Biochemist: The target is a DUF2188 domain-containing protein from Cytophagales: MAQYQLVEKHTIEHHNEYYEVRTTQNDDQSKSLFFTTNEENLEEVAAAIVAEHLPGSKHWTVIPHRKDS

The starting binder is an antibody Fv: VH: QVQLVESGGGVVRPGRSLRLSCAASGFTFSNYYMNWVRQAPGKGLEWVAYILPGGSYKYYRDSVKGRFTISRDDSKNTLYLQMNSLRTEDTAVYYCARSFLVSNGYDYAIVGFDVWGLGTTVTVSS VL: DIVMTQSPLSLSVTPGEPASISCRSSQSVLDSLGFNYLDWYLQKPGHSPQLLIYLASNRFSGVPDRFSGSGSGTEYTLKISRVEAEDVGVYYCMQDITFKATFGQGTKLEIK

Computed backbone of the complex, before any changes:
């Protein structure tokens, strides 16, 4: 089972690294969820997030976000 | 090797029930969208139902809604199809099929069915 | 439901010659992101279906390069550049733009 924590939009700045799952459901406006994970397999984590929180999505993009080093 | 094996088919009278099982091996079953697809004798392919990872979201073709229930037990790597109120038009070979997740770096799409089982035959007749 | 119409429903082909199968959908299966949710499957006699082409034009792993797919929107074509004996069976197109998949009625390919 993939392990992750969803990140609320207003707390994003507290994270040095986080990821965004972005999808457009049925030609609707794009939707995004933000998350952190310690797992290396982002494919598995993102798929779990989409299945649980964005059902019906046929396509999604995972966008990494990183502050300065 | 990736494999899907169906069981539970048989000959039953209209109005009766059957439960189909699909045993999965060779891949992480809990991560995949899973489907049932059927084929009536001498006819083409017909999608029946699918279930998402986690099992909370299920979708059915209109002709089976309210009669069929798709479910999964990830601890047993098994997909199920509970078929109630069977009709003669439900007569078919039933296949279990794994949805194909295509990835290209950070882009992902759910497309088609990349692994199919051998099928189990359901015959509904008087 | 999106109706998938194949033509021809039957083909008889001399080995080594090309074959072409058409598939038309009753409404577009191209999404706003440019993906054509159109697959091609082969069901050899006595076997389960197998995936040949996904997203209209991508060959699935292990599928010979003599198979190619093209098309967009509502019109799609599967081509076999040189038919071989192992290509015998029934070919199906399938759309799943909304997960509610529908198949064409099938095209039976035979060797002359």
């Amino acid at each position: 089972m993939a392990q992750y924590q969803l990140v609320e939009k207003h707390t994003i700045e507290h994270h040095n690294e986080y990821y965004e799952v972005r999808t457009t459901q049925n030609d609707d406006q794009s939707k995004s969820l933000f998350f952190t994970t310690n797992e290396e397999n982002l494919e598995e984590v993102a798929a779990a997030i989409v299945a649980e929180h964005l059902p019906g999505s046929k396509h999604w993009t995972v966008i990494p976000h990183r502050k300065d080093s | 090797q990736v494999q899907l094996v169906e069981s539970g088919g048989g000959v039953v009278r209209p109005g009766r029930s059957l439960r189909l099982s699909c045993a999965a091996s060779g891949f992480t079953f809990s991560n995949y969208y899973m489907n049932w697809v059927r084929q009536a004798p001498g006819k083409g392919l017909e999608w029946v139902a699918y279930i998402l990872p986690g099992g909370s979201y299920k979708y059915y073709r209109d002709s089976v809604k309210g009669r069929f229930t798709i479910s999964r037990d990830d601890s047993k790597n098994t997909l199920y199809l509970q078929m109630n109120s069977l009709r003669t038009e439900d007569t078919a070979v039933y296949y279990c099929a794994r949805s194909f997740l295509v990835s290209n770096g950070y882009d992902y799409a759910i497309v088609g069915f990349d692994v199919w089982g051998l099928g189990t035959t359901v015959t509904v007749s008087s | 439901d999106i109706v998938m119409t194949q033509s021809p429903l039957s083909l008889s082909v001399t080995p080594g010659e090309p074959a072409s199968i058409s598939c038309r959908s009753s409404q577009s299966v191209l999404d706003s992101l440019g993906f054509n949710y159109l697959d091609w499957y082969l069901q050899k006699p006595g076997h389960s279906p197998q995936l040949l082409i996904y997203l209209a034009s991508n060959r699935f792993s292990g599928v010979p390069d003599r198979f190619s797919g093209s098309g967009s929107g509502t019109e799609y074509t599967l081509k076999i550049s040189r038919v071989e004996a192992e290509d015998v069976g029934v070919y199906y197109c399938m759309q799943d733009i909304t997960f509610k998949a529908t198949f064409g009625q099938g095209t039976k390919l035979e060797i002359k």

Where do they meet?

Structural biologist: Along the target's helix at L42 to E52, the loop and strand from P55 to V62, and the stretch from T24 to D27. Numbering is sequential along each chain, and I label antibody residues heavy or light; the rest are the target's. However plausible, these structures and binding effects are computed, not measured.

Biochemist: Light F99 rests against G56, S57 and K58. Is light F99D an upgrade?

Structural biologist: No, a predicted downgrade, so the start remains our reference, the best design so far. No reliable pose emerges, but aspartate probably cannot replace the ring's broad contact with the loop.

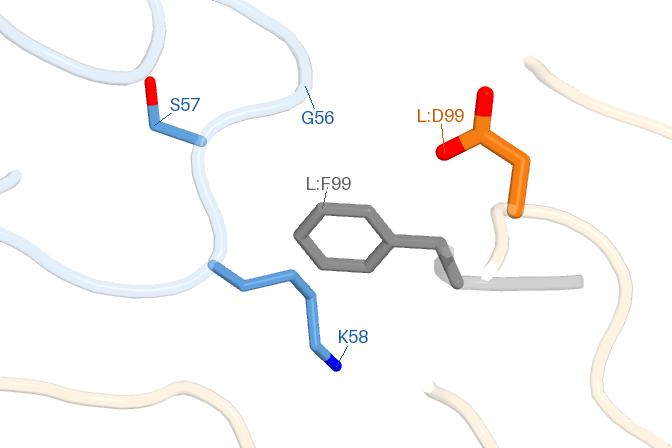
Light F99D overlaid on the earlier pose near G56, S57 and K58, with the old side chain gray, the new orange and target residues blue. Each close-up shows one of several predicted models, with close polar atoms joined by dashes; a bond that most other predictions lack is treated as absent in the text.

Biochemist: Heavy A109 grazes K58 and H59. Does heavy A109S help, hurt, or come out neutral?

Structural biologist: Neutral, as modelled, so alanine stays. Serine is just as peripheral, and its hydroxyl finds no target partner, though light L33 gains contact with T24.

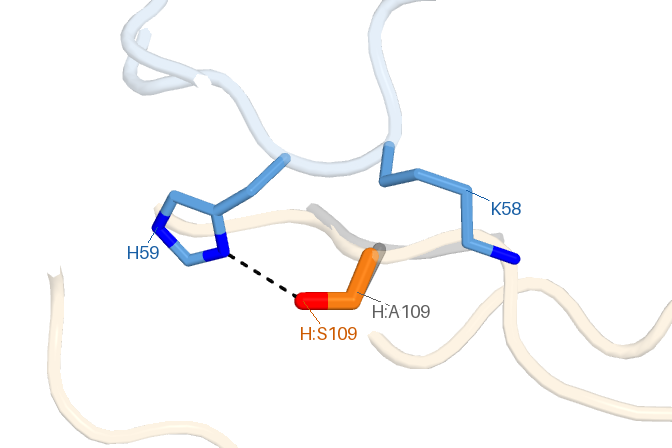
Heavy A109S beside K58 and H59.

Biochemist: Heavy N31 only brushes E44. Does heavy N31S raise, lower, or preserve binding?

Structural biologist: It raises predicted binding and becomes the reference. Serine also just brushes E44, and light F99 loses contact with G56, so the contacts don't explain the gain.

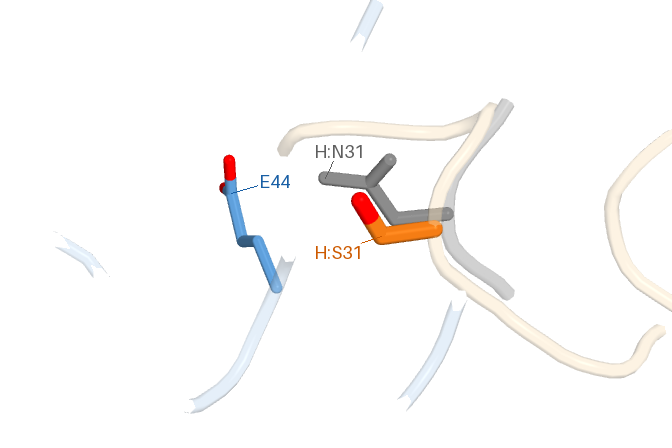
Heavy N31S beside E44.

Biochemist: Heavy P53 sits against A51 on the helix. Is heavy P53I an upgrade?

Structural biologist: Yes, a computed upgrade, and it carries forward. Isoleucine covers A47, A48 and A51, while heavy Y33 reaches A51 and light F99 regains G56. Those small alanines likely offer a nonpolar surface with room for a larger hydrophobic group.

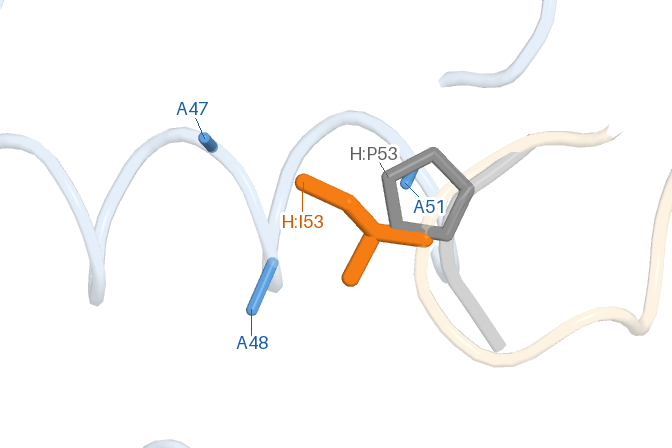
Heavy P53I with A47, A48 and A51.

Biochemist: Heavy L52 contacts A51 and P55, heavy D107 hydrogen-bonds to T61, and light F99 meets G56 and K58. How do you rate heavy L52I/D107Y with light F99V?

Structural biologist: It hurts badly in the prediction, and the reference stands. Without a dependable pose, I can't describe new contacts or blame any one substitution.

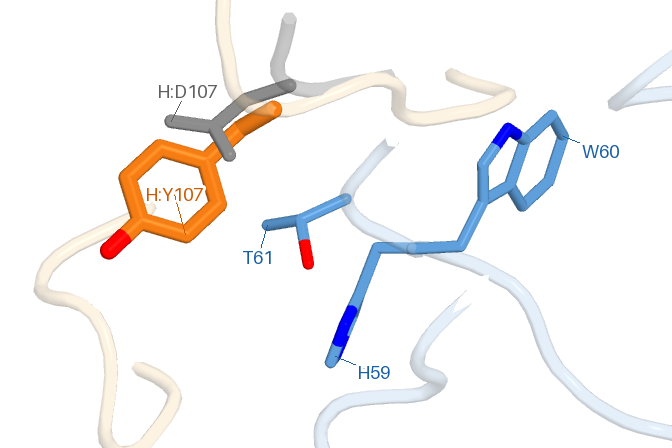
Heavy D107Y with H59, W60 and T61.

Biochemist: Heavy S30 has no lasting target contact. Heavy I110 lies against W60 and hydrogen-bonds through its backbone to K58, which also forms a salt bridge and hydrogen bond with light D96. What does heavy S30G/I110D with light D96N do to binding?

Structural biologist: It sharply lowers predicted binding, so none is kept. The backbone hydrogen bonds survive, and the salt bridge shifts to heavy D110, but that position's packing against W60 disappears. Charge replacing a hydrophobic group may be costly, though the substitutions aren't separated.

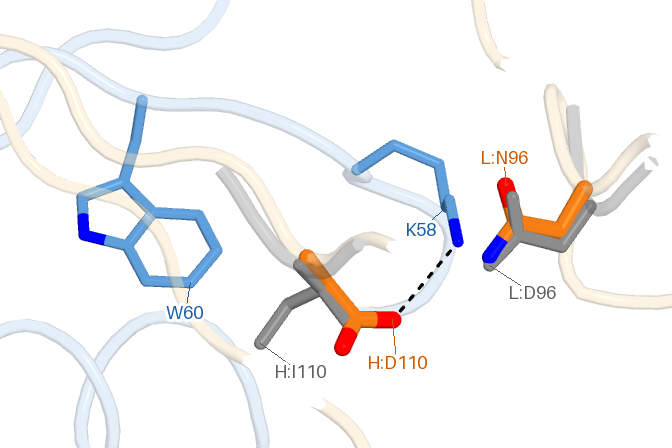
Heavy I110D and light D96N with K58 and W60.

Biochemist: Heavy Y108 nestles against E43, W60 and V62, pairing backbones with W60. Is heavy Y108F an upgrade?

Structural biologist: No, more of a predicted sidegrade, and tyrosine stays. Phenylalanine keeps all those contacts, suggesting that the hydroxyl adds little.

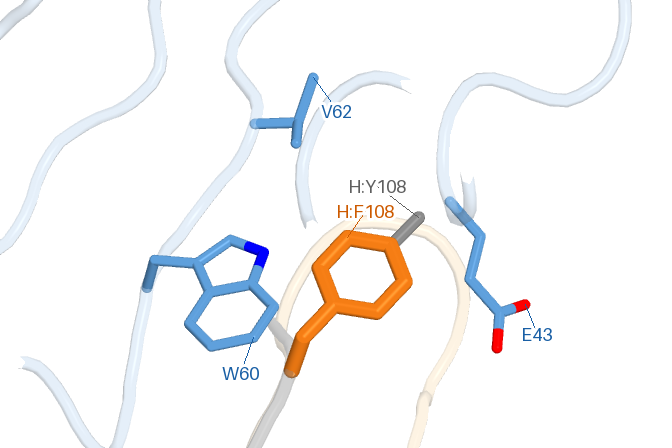
Heavy Y108F with E43, W60 and V62.

Biochemist: Besides that tyrosine's contacts, heavy Y57 touches E52 and P55, and light F35 touches H59. Rate heavy Y57V/Y108F with light F35I.

Structural biologist: Neutral by computation, leaving the reference unchanged. Heavy V57 keeps only P55, while the other two retain their partners. Heavy S31 gains a hydrogen bond to E44 and heavy I53 loses A51, so gains and losses may cancel.

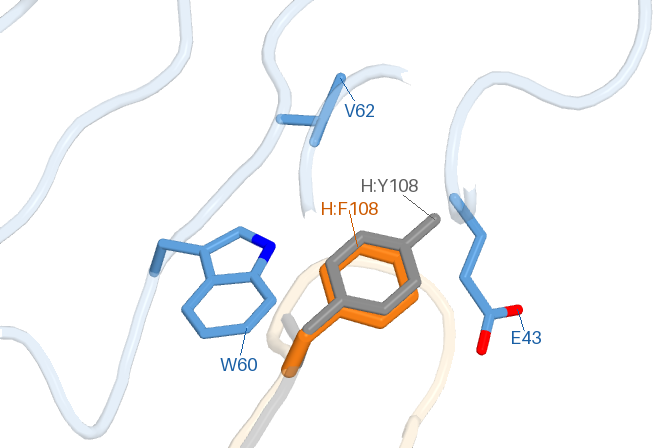
Heavy Y108F in the combined design, with E43, W60 and V62.

Biochemist: Light L33 leans on T24 and H59. Does light L33D raise, lower, or preserve binding?

Structural biologist: It raises modelled binding, giving a new reference. Aspartate keeps both contacts and hydrogen-bonds to H59, so a polar group probably suits these polar neighbors better. Light D31 now meets N26, heavy A109 settles against H59, and heavy D107 trades its T61 hydrogen bond for packing.

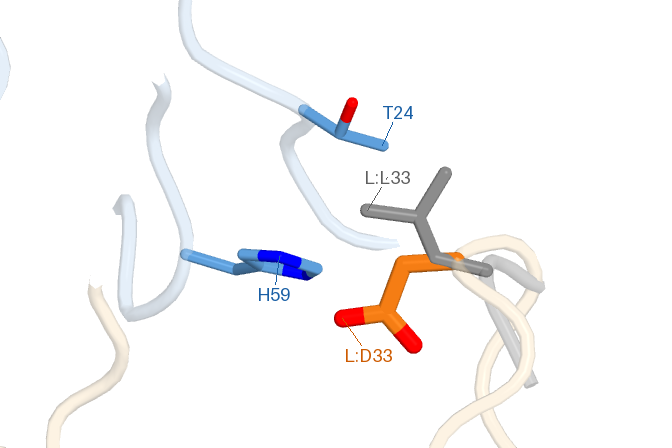
Light L33D with T24 and H59.

Biochemist: Light Y37 lies against K58. Is light Y37T an upgrade?

Structural biologist: No, an expected downgrade, and it is dropped. Threonine seems too short to reach the lysine, and heavy I110 also loses a hydrogen bond to K58. Hydrogen bonds gained elsewhere, to T24 and T61, apparently don't compensate.

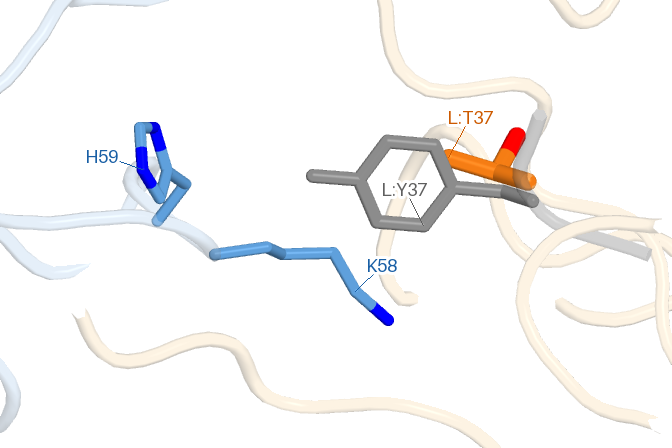
Light Y37T with K58 and H59.

Biochemist: Light D31 touches N26. Rate light D31L: helps, hurts, or neutral?

Structural biologist: Neutral in the prediction, so aspartate remains. Leucine touches Q25 instead, and heavy D107 regains its hydrogen bond to T61. One loop contact seems about as useful as the other.

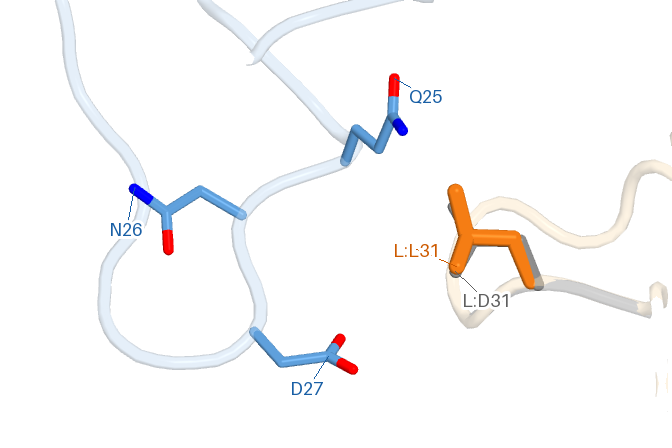
Light D31L with Q25, N26 and D27.

Biochemist: Light D96 holds K58 by a salt bridge and a backbone hydrogen bond. Which way does light D96W move binding?

Structural biologist: It lowers computed binding, and the reference holds. Tryptophan lies against K58 but makes neither bond, and heavy I110 loses a hydrogen bond there too. Bulk is probably a poor substitute for complementary charge.

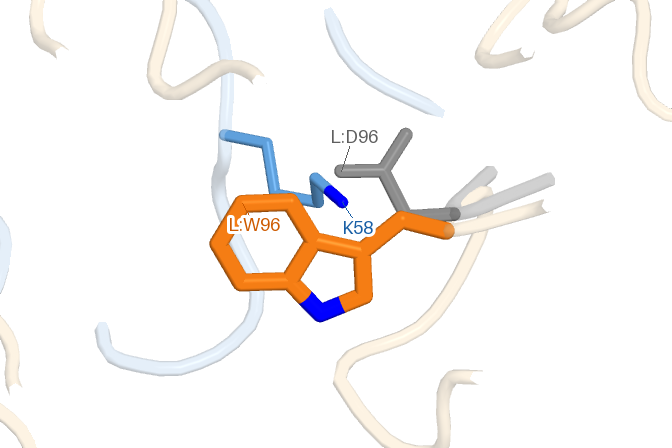
Light D96W beside K58.

Biochemist: Heavy L52 contacts A51 and P55, heavy Y106 pairs backbones with V62, and light F35 touches H59. Is heavy L52V/Y106M with light F35L an upgrade?

Structural biologist: Yes, a predicted upgrade, and all three enter the reference. Heavy M106 keeps the backbone bond and packs against L42 and V62, heavy V52 retains only A51, and light L35 keeps H59. Among other shifts, heavy Y57 and heavy D107 gain hydrogen bonds to E52's backbone and T61 respectively, while heavy I53 loses A51. Flexible methionine may fit its hydrophobic neighbors well, but no substitution can take sole credit.

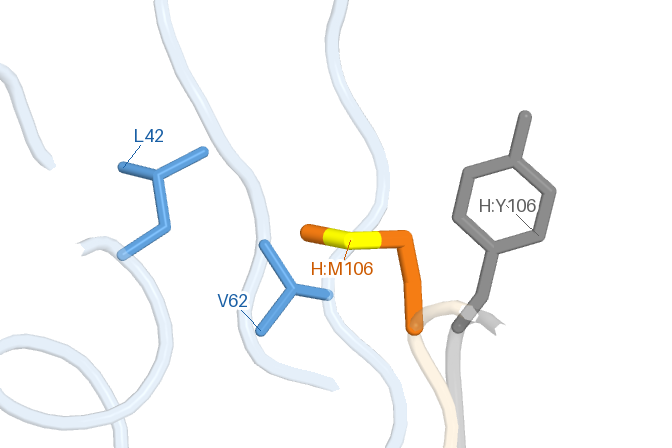
Heavy Y106M with L42 and V62.

Biochemist: Heavy L101 presses against E43 and W60. Does heavy L101I help or hurt?

Structural biologist: Neither, as modelled, so leucine stays. Isoleucine merely skims E43 and A47, and light D31 loses N26. Leucine's packing here may contribute little.

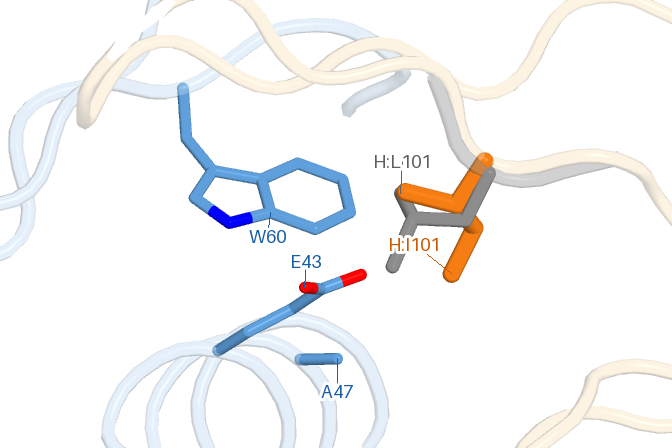
Heavy L101I with E43, A47 and W60.

Biochemist: Heavy D107 now rests on H59 and hydrogen-bonds to both H59 and T61. Does heavy D107T raise, lower, or preserve binding?

Structural biologist: It preserves predicted binding and isn't adopted. Threonine keeps the H59 packing and the T61 bond, so a small polar group may suffice without the charge.

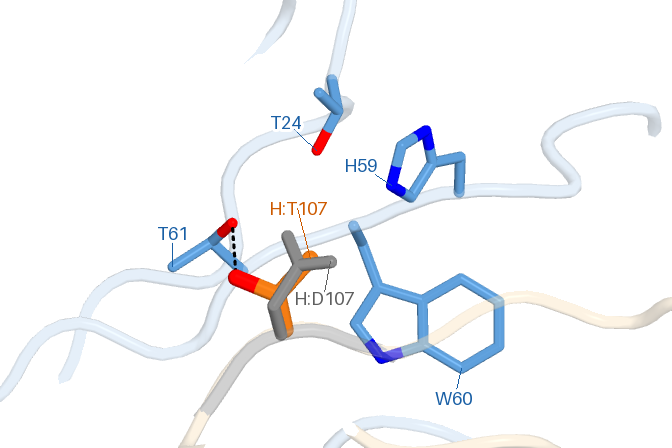
Heavy D107T with T24, H59, W60 and T61.

Biochemist: Which design ranks best overall?

Structural biologist: The one with heavy N31S/L52V/P53I/Y106M and light L33D/F35L. Its interface is confidently modelled, and it is predicted to be far better than the start: VH: QVQLVESGGGVVRPGRSLRLSCAASGFTFSSYYMNWVRQAPGKGLEWVAYIVIGGSYKYYRDSVKGRFTISRDDSKNTLYLQMNSLRTEDTAVYYCARSFLVSNGMDYAIVGFDVWGLGTTVTVSS VL: DIVMTQSPLSLSVTPGEPASISCRSSQSVLDSDGLNYLDWYLQKPGHSPQLLIYLASNRFSGVPDRFSGSGSGTEYTLKISRVEAEDVGVYYCMQDITFKATFGQGTKLEIK

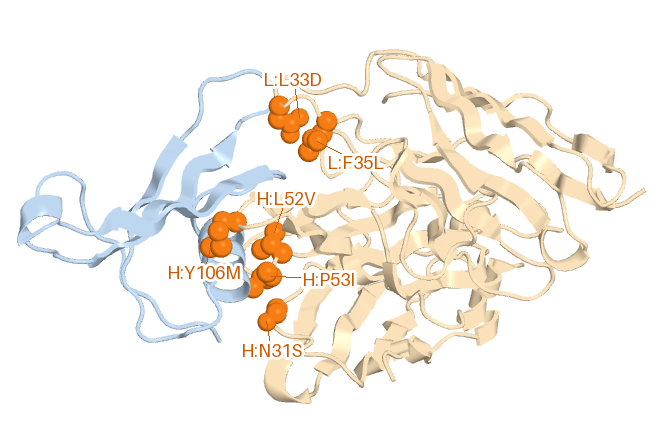
The whole final complex, with the target pale blue, the binder pale orange and side chains that differ from the start as orange spheres.

Biochemist: What does this target want from a binder?

Structural biologist: The predictions favor backbone pairing from heavy 106, 108 and 110 to V62, W60 and K58, supported by methionine, an aromatic ring and isoleucine at those heavy positions. Around K58, they favor an acid at light 96 and aromatics at light 37 and 99. The helix's alanines suit a hydrophobic isoleucine at heavy 53, and H59 suits a hydrogen-bonding aspartate at light 33. Serine is preferred at heavy 31 for unclear reasons, while heavy 101, 107 and 109 and light 31 allow some latitude. Above all, avoid removing the charge or rings around K58, since every design that does so is predicted to bind worse.